# Design review: a helical minibinder for peptidase M23

The binder covers a mostly helical surface on peptidase M23 from Bacillaceae, where leucine, isoleucine, methionine and aromatic side chains form a hydrophobic patch with a polar, partly charged rim. Every structure and binding outcome here comes from prediction, not measurement.

Target sequence, possibly a single domain: MVIDELIDVTNKRLSKIDELILMNANNTLKLIDLQIQSLNELEVQTEDEKVLSQLEQQVQQLKNNRIMFVLLNKYIVSNKLDDREKNILLNILKRV

Starting binder, 64 residues: PMSPEDRAELIRLFLALILAILESPDPSDARVRRAKRRLADAIERIMERQERREEAERRFGRDD

The two are predicted to dock like this:
Amino acid sequence: MVIDELIDVTNKRLSKIDELILMNANNTLKLIDLQIQSLNELEVQTEDEKVLSQLEQQVQQLKNNRIMFVLLNKYIVSNKLDDREKNILLNILKRV
Amino acid sequence: PMSPEDRAELIRLFLALILAILESPDPSDARVRRAKRRLADAIERIMERQERREEAERRFGRDD
Repeated sequence: MVIDELIDVTNKRLSKIDELILMNANNTLKLIDLQIQSLNELEVQTEDEKVLSQLEQQVQQLKNNRIMFVLLNKYIVSNKLDDREKNILLNILKRV
Repeated sequence: PMSPEDRAELIRLFLALILAILESPDPSDARVRRAKRRLADAIERIMERQERREEAERRFGRDD
């Protein structure tokens, strides 16, 4: 009983540290969404085709990072990704 | 199911990737590429281990 309670308290503390790290990942996703929103708003105001192409590339890079973070978070939390999700995640991680 | 050690490893590698991307948004940056490679290698190792366990369970009917 007492030893089990001590083990449980230790495990809860370790889970808390892991949770705080994953919460930092979730905050990063929110920042990515704000960055995408800001760039999309700038795209509406921009008429120069060269600048628009650069903004679209930045948005795509942010979307790829977002997908990568979502799938990493899902894999860590749920221990499961389907075959499509696995392929997407590994392709993004392995792209040069 | 993922072991606590594997989960902790993935969380640390995930944090390292997040920090590398925040410090250098350039996808060709060496730190970003290294963090991505380390994550890919860890994920493949964990998934391969899980596949071997599942294959053994099918053949033997129990996790050995």

Two binder helices lie against this patch. Each step mutates the running best, initially the starting binder, and is compared with it. Target residues are marked as such; all others belong to the binder.

## The hydrophobic patch and its rim

Step 1 combines Phe14Ile, Leu17Gly, Ile21Arg and Ile46Ala, and the modelled interaction gets much weaker. No reliable pose emerges. Beforehand, Phe14 on helix 1 covers a cluster including target Phe69, Leu72 and Ile76, while Leu17 meets target Met68 and Ile21 meets target Phe69. Stripping this cover probably matters more than shortening the peripheral Ile46.

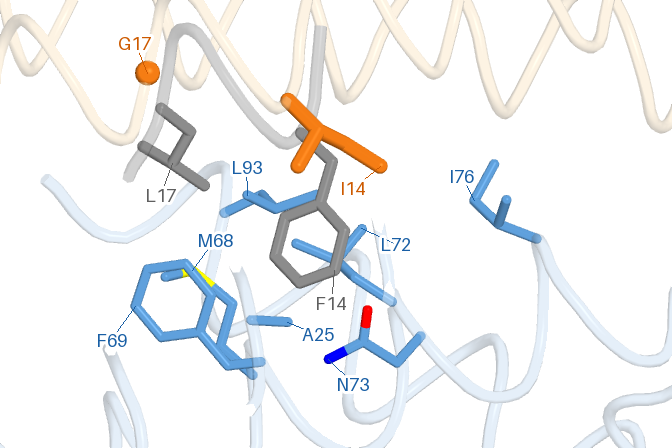
Phe14Ile and Leu17Gly near target Met68, Phe69 and Leu72, with old side chains gray, new ones orange and target residues blue. In every panel, a dashed line is a polar contact in that particular model; a bond that most other predictions lack is treated as absent in the text.

Step 2 puts Lys36Met, Ala40Gly, Ile46Lys and Met47Pro into helix 2, greatly weakening the modelled interaction. Met36 adds contact with target Ile92, but Gly40 only grazes target Leu93 and Lys94, and Pro47 loses target Tyr75. Glycine and proline may also destabilize the helix.

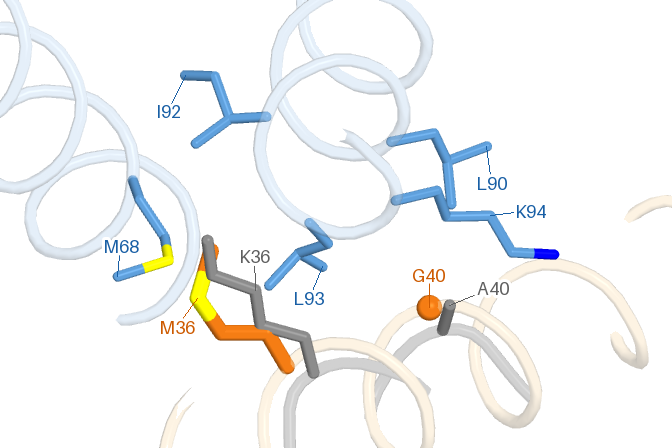
Lys36Met and Ala40Gly beside target Met68, Ile92, Leu93 and Lys94.

With Met2Phe, Leu39Phe, Ala40Ile and Met47Gln in step 3, the modelled interaction is far weaker, and the binder's placement becomes uncertain. Originally, Met2 in the N-terminal loop rests on target Tyr75 and Asn79, and Leu39 and Ala40 both meet target Leu93. Bulkier replacements may crowd these sites.

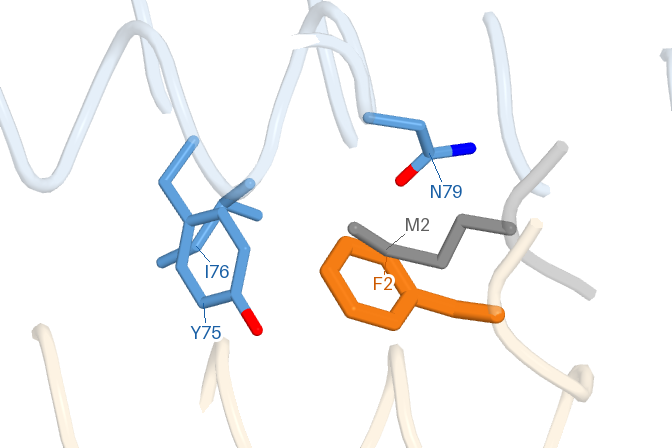
Met2Phe beside target Tyr75, Ile76 and Asn79.

Step 4 pairs Ile18Glu with Met47Ser, and the modelled interaction gets stronger. Glu18 keeps isoleucine's contact with target Phe69 and adds a hydrogen bond to target Asn24. Ser47 trades packing against target Tyr75 and Lys86 for a hydrogen bond to that lysine. Polar groups seem to suit the rim, though neither mutation can be credited alone. Both carry forward.

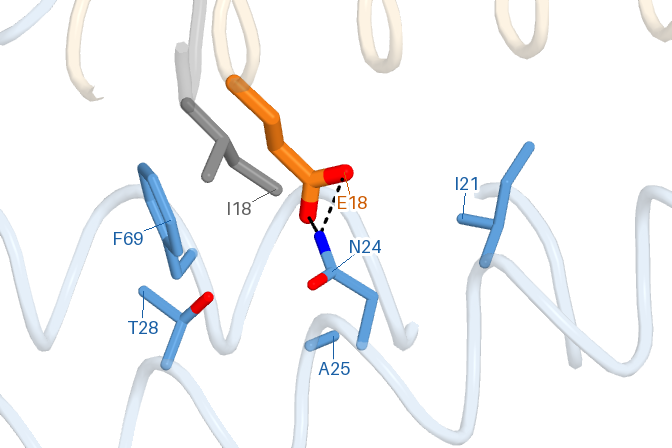
Ile18Glu beside target Asn24, Thr28 and Phe69.

## Around target Leu72, Ile76 and Leu93

Leu10Phe, Phe14Asp, Pro27Leu and Ile43Val make up step 5, which weakens the modelled interaction. Phe10 and the loop residue Leu27 gain contacts, but Val43 loses target Leu89, and Asp14 gives up target Leu72 and Asn73. A carboxylate on the hydrophobic patch is a likely cost.

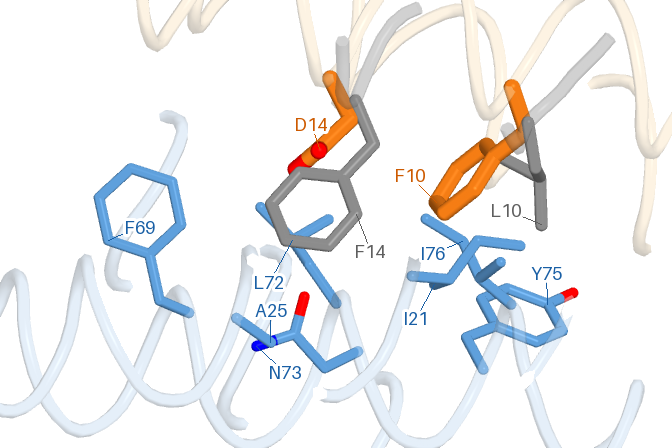
Phe14Asp and Leu10Phe near target Leu72, Asn73, Tyr75 and Ile76.

In step 6, Phe14Trp and Leu39Val leave the modelled interaction essentially unchanged. Trp14 gains target Ile21, Ala25 and Phe69 while losing target Asn73. Val39 retains target Leu72 and Leu93, and Lys36 slips off target Met68. Gains and losses may cancel, and neither mutation is kept.

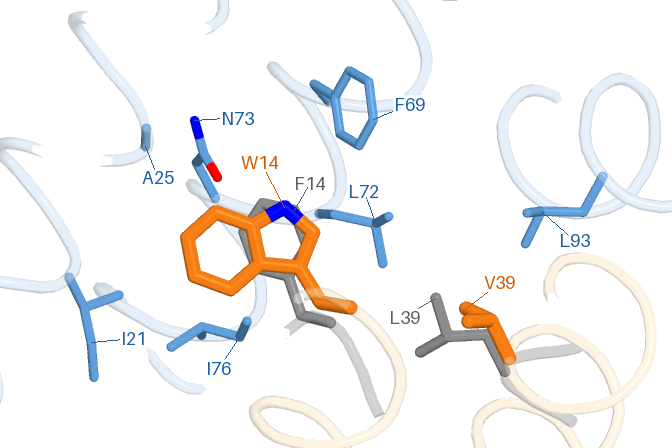
Phe14Trp and Leu39Val among target Ile21, Phe69, Leu72 and Leu93.

Step 7 introduces Ile11Lys and Lys36Tyr; the modelled interaction weakens sharply, with no dependable pose. In the running best, Ile11 lies against target Ile21 and Ile76, where a charge would plausibly be costly. Tyrosine might also fit poorly where flexible Lys36 meets target Met68 and Leu93.

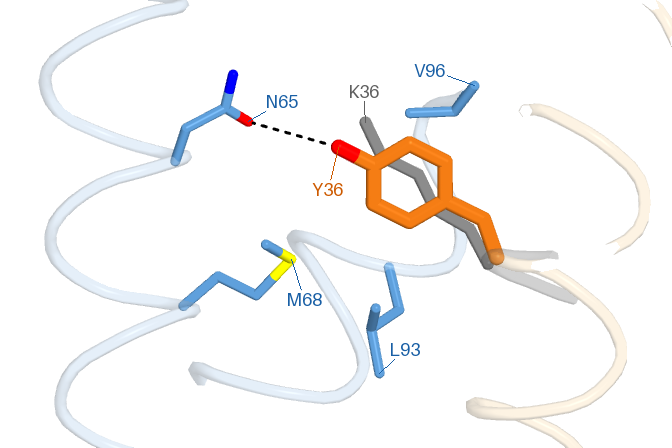
Lys36Tyr near target Asn65, Met68, Leu93 and Val96.

Arg7Asn, Leu39Ile, Ala40Arg and Glu44Pro, in step 8, make the modelled interaction much weaker. Two salt bridges disappear: Arg7 to target Asp18, and Glu44 to target Lys94. Ile39 keeps leucine's partners, and new hydrogen bonds join Asn7 to target Asn79 and Arg40 to the backbone of target Val96. These apparently cannot offset the lost charge pairs and a proline within helix 2.

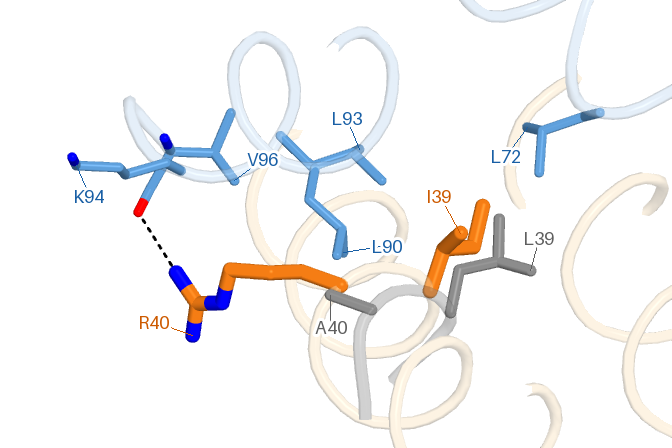
Ala40Arg and Leu39Ile beside target Leu72, Leu93, Lys94 and Val96.

Step 9 brings Leu10Ala and Leu39Tyr, and a far weaker modelled interaction follows. Ala10 scarcely reaches target Tyr75, which leucine covers, whereas Tyr39 adds that ring to its contacts. The larger residue on helix 2 seems a poor substitute for the packing lost from helix 1.

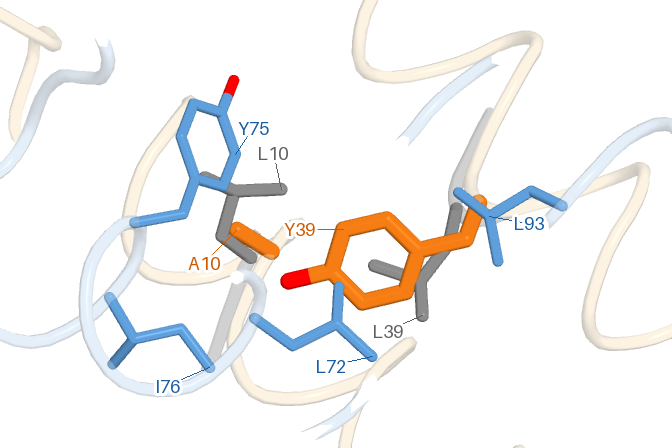
Leu39Tyr and Leu10Ala around target Leu72, Tyr75, Ile76 and Leu93.

## The flanks of target Phe69 and Tyr75

Step 10 applies Met2Leu, Arg7Leu, Ile21Phe and Glu44Lys, weakening the modelled interaction greatly. Without a trustworthy pose, only the old contacts offer clues. Both salt-bridging side chains are replaced, and Lys44 would face target Lys94, suggesting repulsion. Effects at positions 2 and 21 cannot be separated from this.

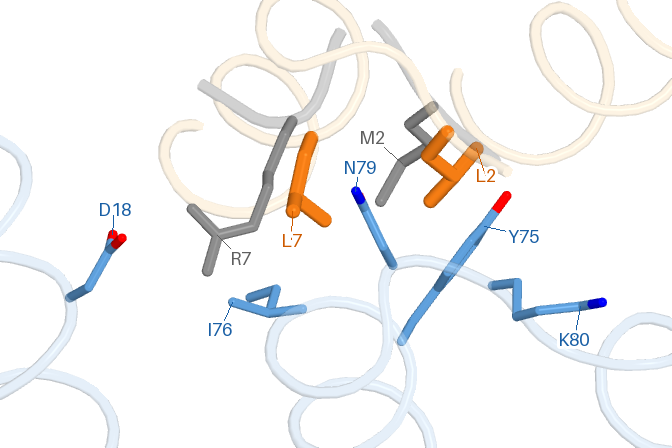
Met2Leu and Arg7Leu, overlaid on the earlier design's pose, near target Asp18, Tyr75, Ile76 and Asn79.

After Met2Leu, Phe14Met, Glu18Tyr and Ile43Arg in step 11, the modelled interaction is much weaker and the binder cannot be placed reliably. Arg43 would bring charge to isoleucine's site against target Tyr75, Leu89 and Leu90. Tyr18 may also forfeit glutamate's hydrogen bond to target Asn24.

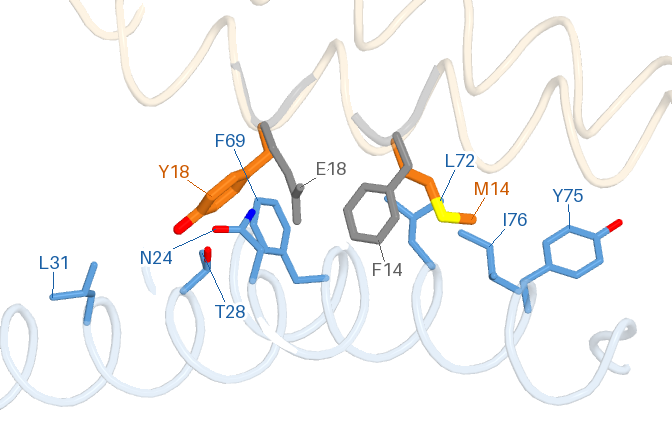
Glu18Tyr and Phe14Met, overlaid on the earlier design's pose, near target Asn24, Phe69 and Leu72.

Step 12 tries Leu15Met, Glu18Asp, Ile43Lys and Ser47Ala, and the modelled interaction becomes far weaker, leaving no clear pose. Position 43 again receives a charge, a possible shared cause. In addition, Asp18 has less reach toward target Asn24, and Ala47 lacks serine's hydroxyl for bonding to target Lys86.

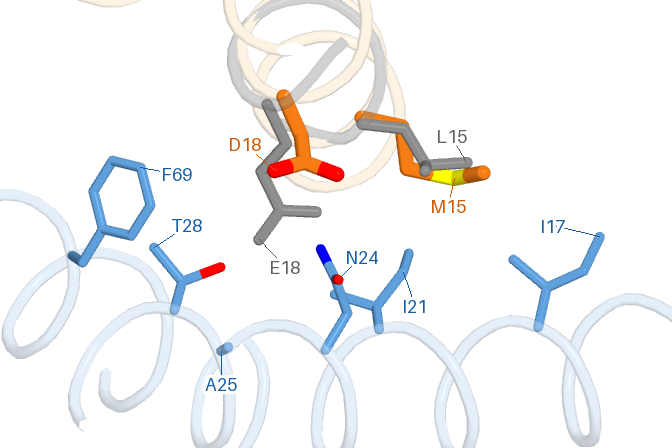
Glu18Asp and Leu15Met, overlaid on the earlier design's pose, near target Ile21, Asn24 and Phe69.

Phe14Val, Ile21Gln, Ser28Asn and Asp29Ala, in step 13, strengthen the modelled interaction. Val14 keeps target Leu72, exchanging target Asn73 and Ile76 for target Phe69. Gln21 stays against that ring and adds a hydrogen bond to target Asn65, so it may serve patch and rim together. The loop residues Asn28 and Ala29 make little or no contact. Individual contributions are unresolved, and all four enter the running best.

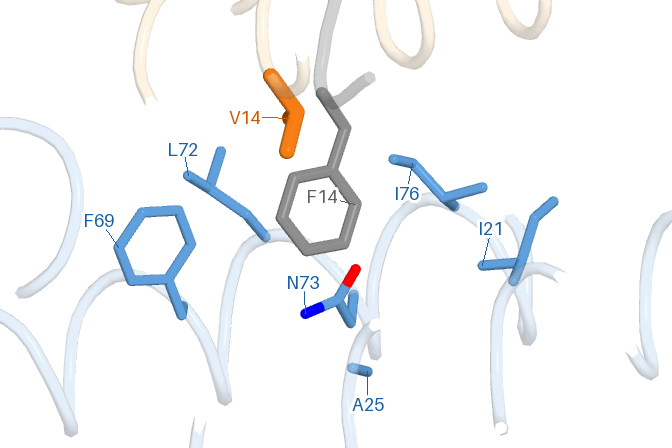
Phe14Val among target Phe69, Leu72, Asn73 and Ile76.

## The polar rim and the helix 2 face

Step 14 combines Leu10Glu, Leu17Ile, Glu44Lys and Glu54Arg, giving a much weaker modelled interaction and no credible pose. Glu10 would place a charge where leucine covers target Tyr75 and Ile76, and Lys44 again removes the salt bridge to target Lys94. Either could contribute, as could reshaping Leu17 against target Met68 and Phe69.

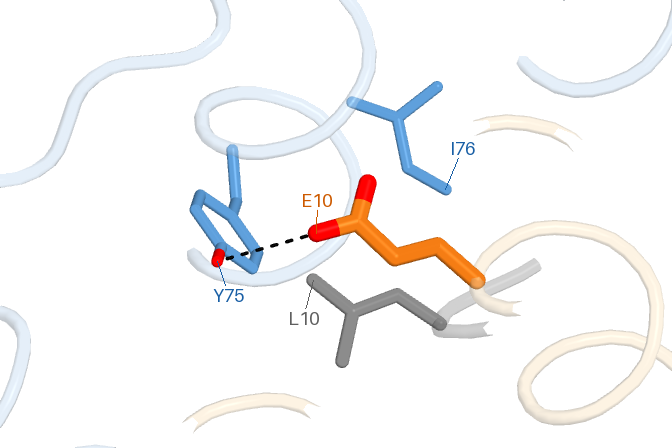
Leu10Glu beside target Tyr75 and Ile76.

With Glu18Asn and Lys36Gly in step 15, the modelled interaction weakens greatly. Glu18 by now hydrogen bonds to target Asn24 and Thr28; Asn18 loses both bonds while still touching target Phe69. Gly36 gives up most of lysine's contact with target Leu93. Both losses plausibly matter.

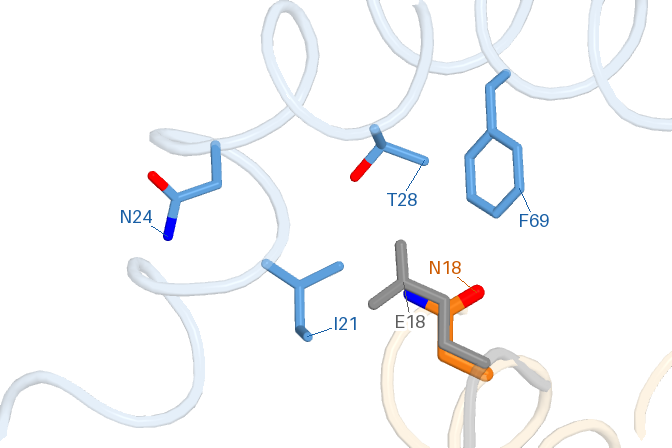
Glu18Asn beside target Asn24, Thr28 and Phe69.

Step 16 introduces Pro1Ser, Lys36Met, Ile43Val and Ala56Leu, and the modelled interaction gets stronger. Met36 keeps target Leu93 and adds target Met68, nonpolar neighbors that should suit it. Val43 retains isoleucine's partners, Ser1 and Leu56 make no lasting contact, and Ser47 loses target Lys86. Met36 and Val43 also appear in steps 2 and 5, respectively, so accompanying mutations likely matter. All four are kept.

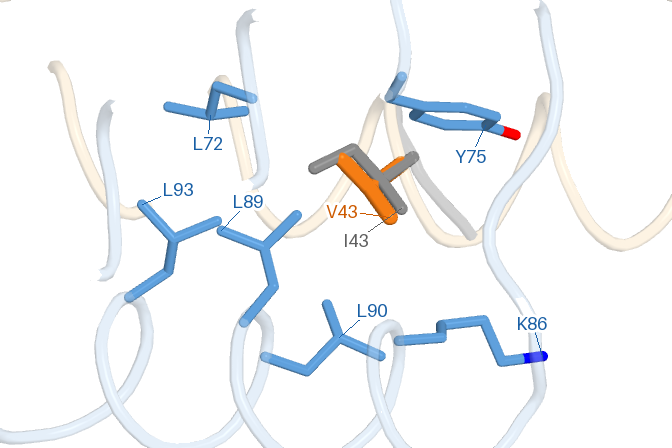
Ile43Val among target Tyr75, Leu89 and Leu90.

## The whole interface

The design from step 16 is the overall best, with a confidently predicted interface and a far stronger modelled interaction than the starting binder. It carries Pro1Ser, Phe14Val, Ile18Glu, Ile21Gln, Ser28Asn, Asp29Ala, Lys36Met, Ile43Val, Met47Ser and Ala56Leu.

Final sequence: SMSPEDRAELIRLVLALELAQLESPDPNAARVRRAMRRLADAVERISERQERREELERRFGRDD

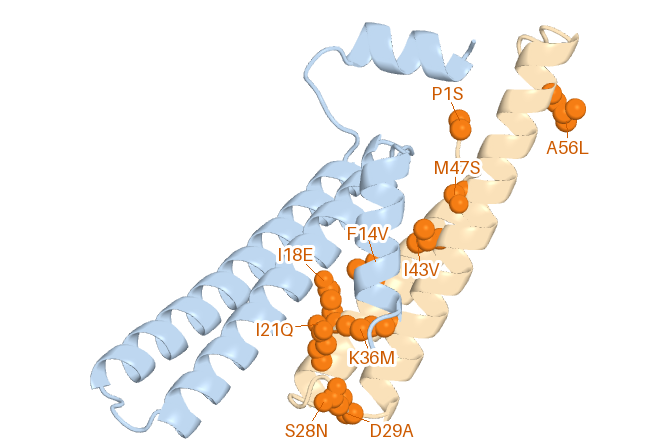
The final complex, with the target pale blue, the binder pale orange and side chains that differ from the start as orange spheres.

The predictions favor a nonpolar center of moderately sized side chains. Leu10, Ile11, Val14 and Leu17 cover target Met68, Phe69, Leu72, Tyr75 and Ile76, with Met2 alongside. Met36, Leu39, Ala40 and Val43 extend that cover to target Leu89, Leu90 and Leu93. Position 14 does not need an aromatic ring.

At the rim, they favor polar side chains long enough to reach a partner: Glu18 for target Asn24 and Thr28, Gln21 for target Asn65, Arg7 for target Asp18, and Glu44 for target Lys94. Farther along helix 2, Ser47 and Gln50 hydrogen bond to target Tyr75.

Because the mutations come in groups, the warnings are inferences. The predictions disfavor charge at positions 10, 11, 14 and 43, extra bulk at 39 and 40, a shorter side chain at 18, glycine or proline in the contacting helices, and loss of the salt bridges at 7 and 44.